# Reading the interface of a minibinder for a DUF177 protein

The starting design, a 67-residue minibinder, lies across a helix, neighbouring strands and loops of its target, a DUF177 domain-containing protein from a Bacteroidales bacterium. All structures and binding changes described here are a model's predictions, not observations.

Target: MKDKRFNIPIATLSEGGHHYDFHLDRSFFEELEREEILDSDIDATVDINRRGDHYEILFRTEGEITVECHRCLDPLKLPVEAEYDIKVTYGEDYDDSKDGLLIIPDESRDLDVAPILADTVQLTIPMRAVHPEGECNPEMEARISE

Starting binder: QRYRAFAVRFEEIDGKLYLVKYLRGNRDGPTQLFDVSDPEEIALFYESPAYEASNVSEEEIEARAAR

Structure prediction before any mutation:
């Protein structure tokens, strides 16, 4: 992510809790090349609890996104409310093979939270993201049905 | 840095095989199920961010579906 505000300098954090606020707009998803997200108005928080060389990190996202309706292809607004937590610790090599645990190299100074926040938002998109009954574009609905 | 907050796994439920999209974190969360034997659901899975973020190949899905 070119916006370095999302690179948290976790190596410098004191013991205990730290709190960060972010806003995720359309440009955030465009820079990450997350093309499914057409627009976004999301407030995000990251809470880090450092205990020695271990970090417990809680991500929260809340707001609204715009995606393409799977039925009529017009814009569809979806609410977002999600929480996601992981543990981060140091090790010899990068390792993300275990759920809930991220191992970063011993010399790491920063953690880029941008892709994690984007994933947390995109997780909330339903398998069939469609407008409520009767709210789709009638022209497109008629063509698909035929 | 290509960490992903969600992943996909295979799961057999009542004798049917599903692809399950789930959160990789330490909290239980909602899941999305894709019936491997349903062509419409598998088409939706292939178009989804879950497939884009997964390490599950089309070949593996087809091999397991054929069982």
């Amino acid at each position: 992510m070119k916006d370095k505000r999302f690179n948290i300098p976790i190596a410098t954090l004191s013991e205990g809790g730290h709190h960060y606020d972010f806003h995720l707009d359309r440009s955030f998803f465009e820079e990450l090349e997350r093309e499914e997200i057409l627009d976004s108005d999301i407030d995000a928080t990251v809470d880090i609890n450092r205990r020695g060389d271990h970090y417990e990190i809680l991500f929260r996202t809340e707001g609204e996104i715009t995606v393409e309706c799977h039925r009529c292809l017009d814009p569809l607004k979806l609410p977002v409310e999600a929480e996601y937590d992981i543990k981060v610790t140091y090790g010899e090599d990068y390792d993300d093979s275990k759920d809930g645990l991220l191992i970063i190299p011993d010399e790491s100074r920063d953690l880029d939270v941008a892709p994690i926040l984007a994933d947390t938002v995109q997780l909330t998109i339903p398998m069939r993201a469609v407008h409520p009954e009767g709210e789709c574009n009638p022209e497109m609905e008629a063509r698909i049905s035929e | 840095q290509r960490y992903r907050a969600f992943a996909v796994r295979f799961e057999e439920i009542d004798g049917k095989l599903y692809l399950v999209k789930y959160l990789r974190g330490n909290r239980d969360g909602p899941t999305q199920l894709f019936d491997v034997s349903d062509p419409e659901e598998i088409a939706l899975f292939y178009e989804s961010p879950a497939y884009e973020a997964s390490n599950v190949s089309e070949e593996e899905i087809e091999a397991r579906a054929a069982r």

The binder's N-terminal loop runs past the target's Tyr84, Tyr94 and Ile116. Its strands cover the target's helical residues Asp119 and Leu123, while its third strand and first helix meet the target loop carrying Met127 and Arg128. Each round changes the parent, the best design so far.

## The strands, the N-terminal loop and Leu44

Round 1. What does L23F/R24M do to binding?

Prediction: The variant is a much poorer predicted binder. In the parent, Leu23 on the second strand packs against the target's Tyr84 and Leu123, and Arg24 forms a salt bridge with target Asp99 and a hydrogen bond to the Asp96 backbone. The variant cannot be placed reliably, so its contacts are unknown. Methionine cannot pair with an acidic loop as arginine does, and phenylalanine may crowd its neighbours.

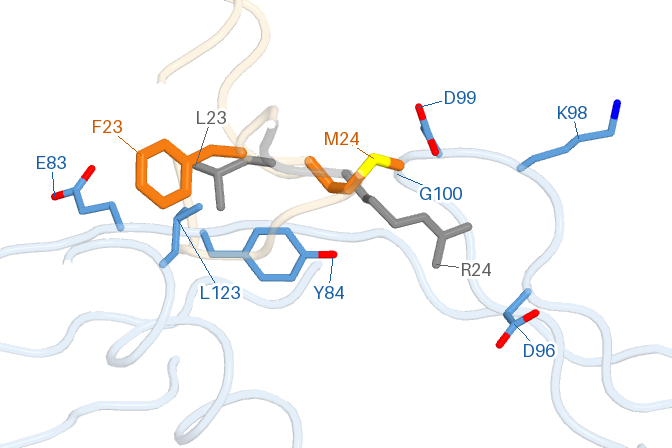
L23F/R24M overlaid on the parent's pose near target Tyr84, Asp96, Asp99 and Leu123, with old side chains gray, new ones orange and target residues blue. Throughout, dashed lines are the polar contacts of just the one model drawn; a bond that most other predictions lack is treated as absent in the text.

Round 2. How does Y22W/L44A fare?

Prediction: Predicted affinity decreases sharply, and no dependable pose emerges. The binder's Tyr22 hydrogen-bonds to target Asp99, while Leu44, in the first helix, rests on target Met127 and Arg128. Tryptophan lacks the hydroxyl and alanine covers far less surface, so either could be responsible.

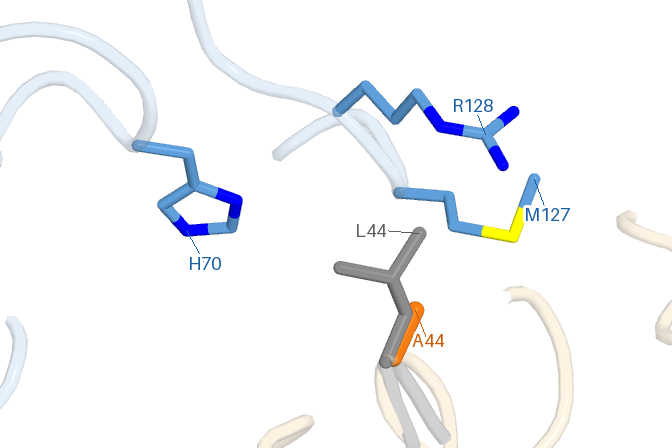
L44A overlaid on the parent's pose, beside target Met127 and Arg128.

Round 3. What follows from Q1Y/R4T/L44K?

Prediction: The changes are predicted to impair binding severely. In the parent's N-terminal loop, Gln1 touches target Tyr94, and Arg4 lies against target Asp119 near the like-charged Arg34. With the variant's position uncertain, one can only infer that threonine gives up useful contact or that Lys44 sits badly beside target Arg128.

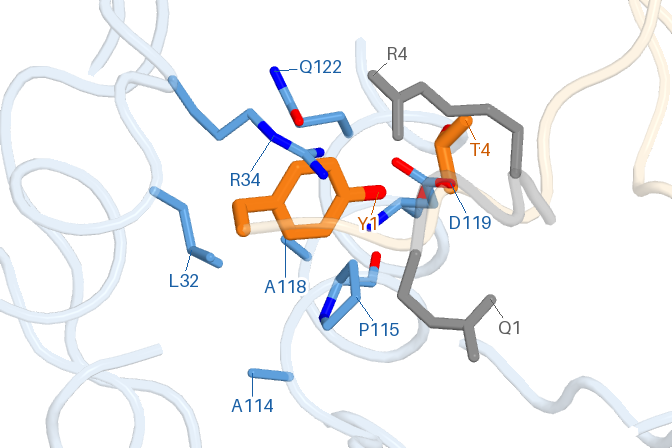
Q1Y/R4T overlaid on the parent's pose, with target Arg34, Pro115 and Asp119.

Round 4. What is the effect of F6R/L44E?

Prediction: This is a far poorer predicted binder, with no reliable pose. Phe6, on the first strand, packs on target Asp119 and Leu123. Arginine and glutamate might seem to complement the target's Asp119 and Arg128, but both replace hydrophobic side chains whose packing may matter more.

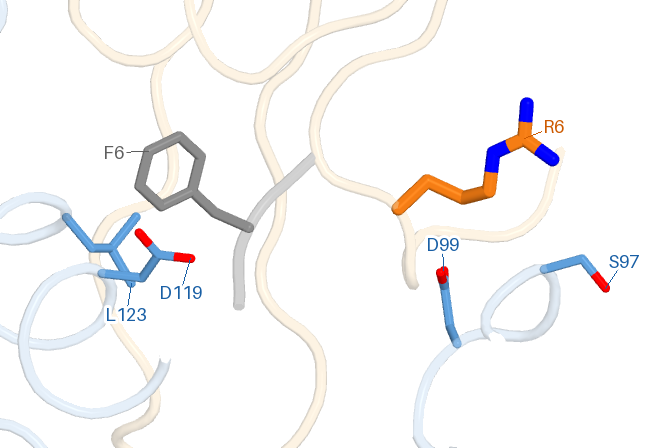
F6R overlaid on the parent's pose, near target Asp119 and Leu123.

Round 5. How does A5Y/L44D compare with the parent?

Prediction: Predicted affinity decreases greatly, and the binding arrangement becomes uncertain. The binder's Ala5 touches target Tyr84 and Asp119, bonding to the latter through its backbone. A rigid ring may fit poorly there, and aspartate is a weak substitute for leucine against target Met127. Leu44 has so far changed only alongside other residues, so its importance remains an inference.

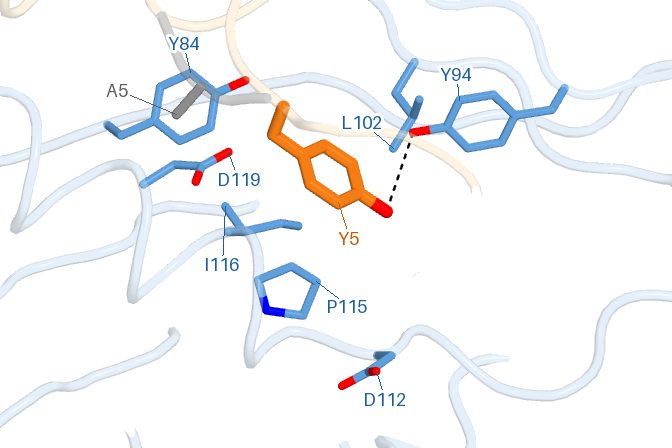
A5Y among target Tyr84, Ile116 and Asp119.

Round 6. What happens with Y3M/G25Y?

Prediction: The pair is predicted to impair binding heavily, leaving no trustworthy pose. The binder's Tyr3 hydrogen-bonds to target Tyr84 and packs among Tyr84, Asp96, Leu102 and Ile116. Methionine offers neither ring nor hydroxyl. Binder Gly25 only grazes the target, but its loop may depend on glycine's flexibility.

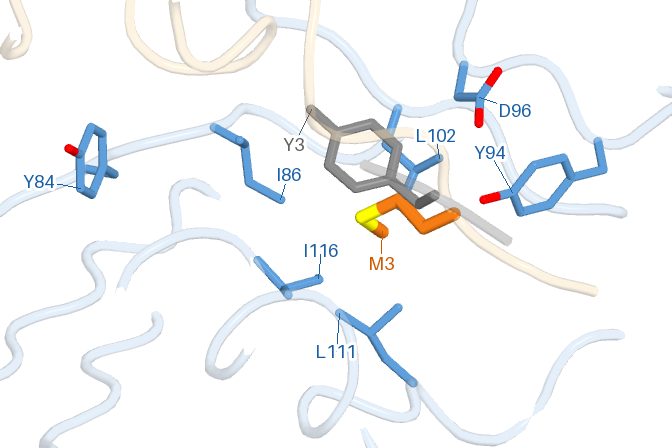
Y3M with target Tyr84, Asp96, Leu102 and Ile116.

Round 7. Where does R24Q/F34R/P49N leave the design?

Prediction: It becomes a much poorer predicted binder that cannot be positioned with confidence. Glutamine lacks the charge behind Arg24's salt bridge to target Asp99. Arginine replaces the third-strand Phe34, which packs on target Met127, and asparagine replaces the second-helix Pro49, which touches target Glu36. Their separate effects are unknown.

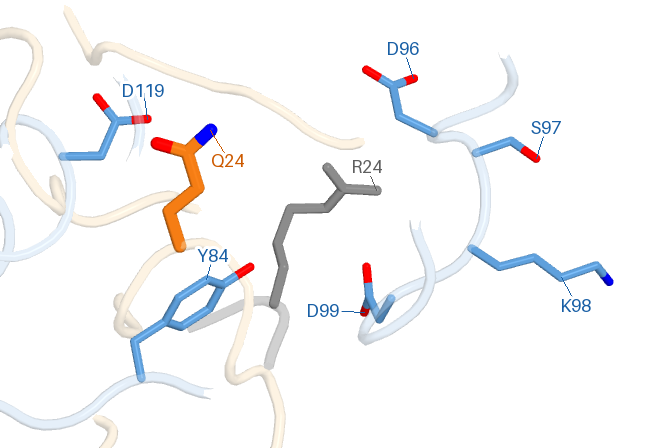
R24Q overlaid on the parent's pose, near target Asp96 and Asp99.

Round 8. What comes of Y3I/F34W/P49I?

Prediction: Predicted affinity decreases, though less steeply than in the preceding rounds, and the pose is again uncertain. All the new side chains are hydrophobic, but isoleucine cannot reproduce Tyr3's hydrogen bond, and tryptophan may fit target Met127 less well than Phe34 does. Losing Pro49 could also alter the binder's second helix.

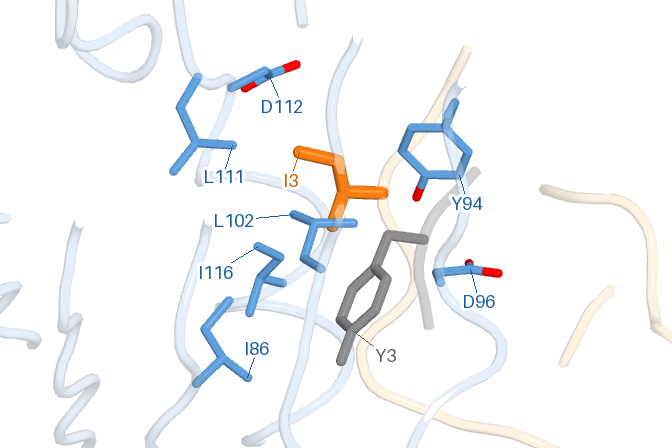
Y3I beside target Tyr94, Leu102 and Ile116.

## The helices and the contacts around Leu123

Round 9. How does binding respond to L33D/E41D/A50Y?

Prediction: The variant is a better predicted binder and becomes the parent. In the first helix, Glu41 hardly reaches target Arg128, whereas Asp41 forms a salt bridge with it and packs on Met127. In the second, Ala50 has no lasting contact, whereas Tyr50 packs on target Leu123 and hydrogen-bonds to the Gln122 backbone. Binder position 33 stays marginal.

Elsewhere, binder Glu40 also pairs with Arg128, and Lys21 bonds to the target backbone at Leu123 and Ile125, while Gln32 loses its Ile125 bond and Pro126 contact. The added charge pairing and aromatic packing plausibly share the credit.

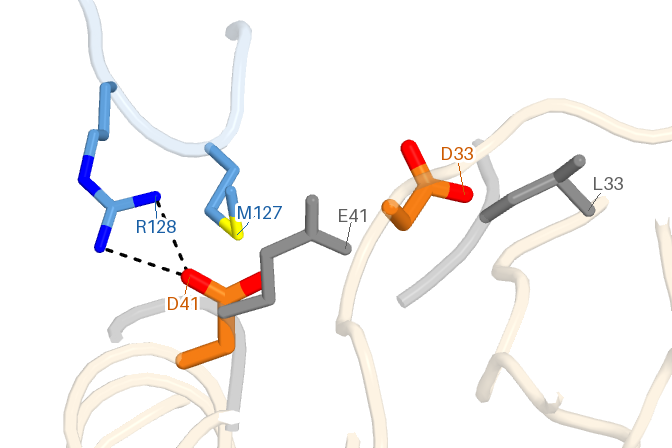
E41D/L33D near target Met127 and Arg128.

Round 10. What does R2L/K21A do to the new parent?

Prediction: Predicted affinity increases, and both changes are kept. Binder position 2 only brushes target Tyr94 before and after. On the second strand, Ala21 gives up Lys21's backbone hydrogen bonds and most of its contact with target Leu123.

The binder's Phe6 now reaches target Gln122, Leu23 reaches Thr120, and Arg24 forms a salt bridge with Asp96. Meanwhile Tyr3 stops packing on Tyr84, Tyr22 loses its bond to Asp99, and Arg24 no longer packs on Asp99. These contacts do not clearly explain the gain, though a smaller residue may let the strands settle.

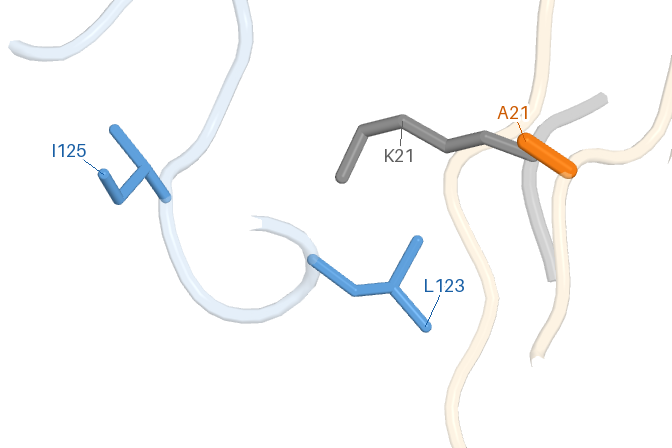
K21A beside target Leu123 and Ile125.

Round 11. What is the outcome of F6K/A21M?

Prediction: These changes are predicted to impair binding strongly, and no credible pose results. Lysine removes the ring that Phe6 lays over target Asp119, Gln122 and Leu123, while methionine restores bulk at binder position 21. As in round 4, a positive charge at position 6 accompanies a large loss, though neither round isolates it.

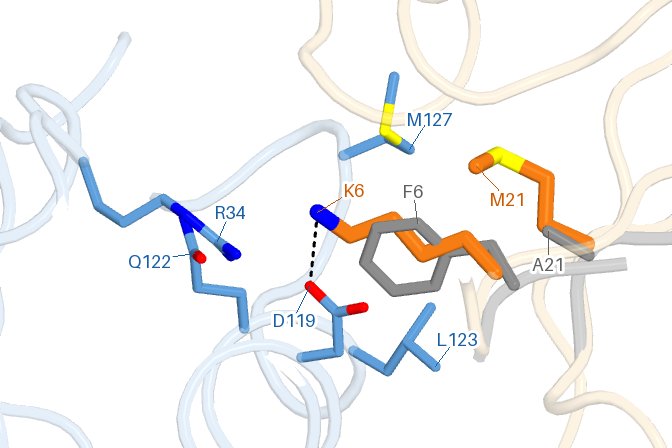
F6K/A21M with target Asp119, Gln122 and Leu123.

## The loops and the third strand

Round 12. What is expected from A5R/T31S?

Prediction: The pair is predicted to improve binding and is carried forward. Arg5 keeps alanine's backbone bond to target Asp119 and its packing on Tyr84. It adds a hydrogen bond to Tyr84, packing on Ile116 and a salt bridge with Asp96, so a long, flexible, positive side chain seems to suit this partly hydrophobic, partly acidic patch.

Binder Leu2 and Tyr3 now pack on target Tyr94, and Tyr3 reaches Leu111 while losing its Tyr84 bond and Asp96 contact. Arg24 loses its bond to the Asp96 backbone. Binder position 31 makes no lasting contact either way, making Arg5 the likelier contributor.

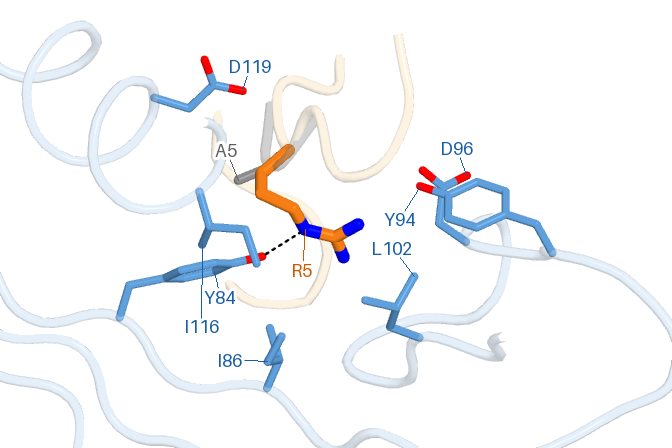
A5R among target Tyr84, Asp96, Ile116 and Asp119.

Round 13. How does N26T/D33N/E40F perform?

Prediction: It is a far poorer predicted binder. In the binder's loop, Thr26 keeps Asn26's contact with target Tyr84 and adds Ile86, while position 33 stays marginal. Phe40 packs on target Arg128 but cannot keep Glu40's salt bridge.

The N-terminal loop also shifts, with Tyr3 leaving target Tyr94 and Leu102. New hydrogen bonds from binder Tyr3, Arg5 and Gly25 to target Arg34, Tyr94 and Asp96, respectively, apparently fail to offset the lost charge pair and packing.

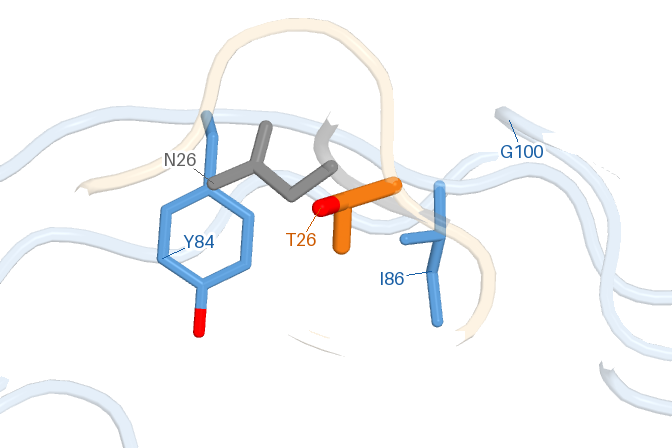
N26T near target Tyr84 and Ile86, with the parent overlaid on the variant's pose.

Round 14. What results from R4D/Q32W?

Prediction: Predicted affinity decreases drastically, and the pose is unresolved. In this parent, Arg4 forms a salt bridge with target Asp119, which aspartate would tend to repel, even if it suits nearby Arg34. Binder Gln32 now hydrogen-bonds to the target backbone at Leu123, Ile125 and Met127 and packs on Pro126. Tryptophan is unlikely to reproduce that network.

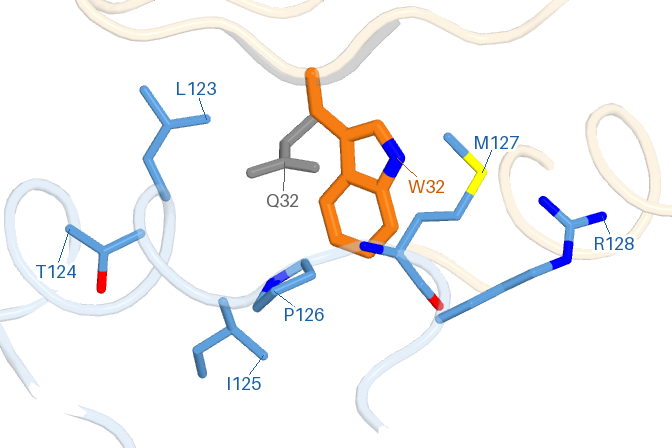
Q32W overlaid on the parent's pose, beside target Leu123, Ile125, Pro126 and Met127.

Round 15. What does K16R/P30I bring?

Prediction: Predicted affinity is essentially unchanged, so the parent stays. Binder position 16 has no persistent target contact as lysine or arginine. Ile30 packs on target Leu123, which Pro30 only skims, but the added contact brings no evident net benefit.

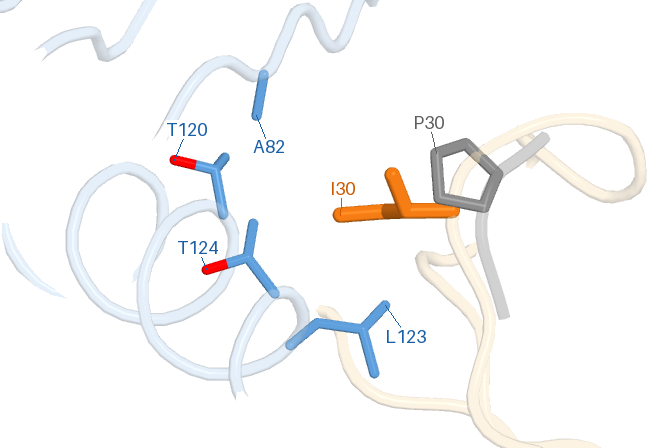
P30I near target Thr120, Leu123 and Thr124.

Round 16. How does Q32M/Y50F affect binding?

Prediction: The variant is a much poorer predicted binder, without a dependable pose. Methionine resembles Gln32 in length but lacks the amide that bonds to the target backbone. Phenylalanine keeps the ring with which Tyr50 packs on target Leu123. Losing the amide seems the likelier cause, consistent with round 14, although Tyr50's hydroxyl may also matter.

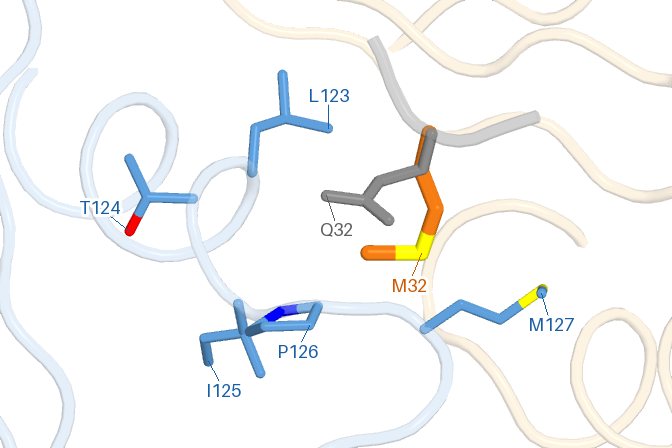
Q32M beside target Leu123, Ile125, Pro126 and Met127.

## The whole interface

The best design comes from round 12 and carries R2L/A5R/K21A/T31S/L33D/E41D/A50Y. It is a far better predicted binder than the starting design, with a confidently modelled interface.

Final binder: QLYRRFAVRFEEIDGKLYLVAYLRGNRDGPSQDFDVSDPEDIALFYESPYYEASNVSEEEIEARAAR

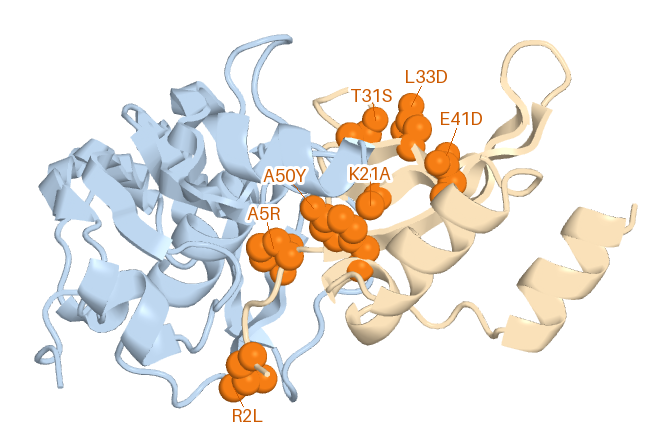
The final complex, with the target pale blue, the binder pale orange and side chains that differ from the start as orange spheres.

Because the changes come in groups, the preferences at single positions are inferences. The predictions favor positive charge facing the target's acidic residues, with binder Arg4 at Asp119 and Arg5 and Arg24 at Asp96. They favor negative charge, from binder Glu40 and Asp41, opposite target Arg128.

They also favor well-fitted aromatic or hydrophobic side chains: binder Tyr3 among target Tyr94, Leu102 and Ile116, Phe6, Leu23 and Tyr50 along the target helix, and Phe34 and Leu44 on Met127. Binder position 32 appears to need glutamine's amide for the target's exposed backbone, while position 21 does well with a small residue.

The predictions argue against putting charges in place of binder Phe6, Phe34 or Leu44, removing the ring of Tyr3, neutralizing or reversing the salt-bridging residues, and replacing Gln32 with a hydrophobic side chain.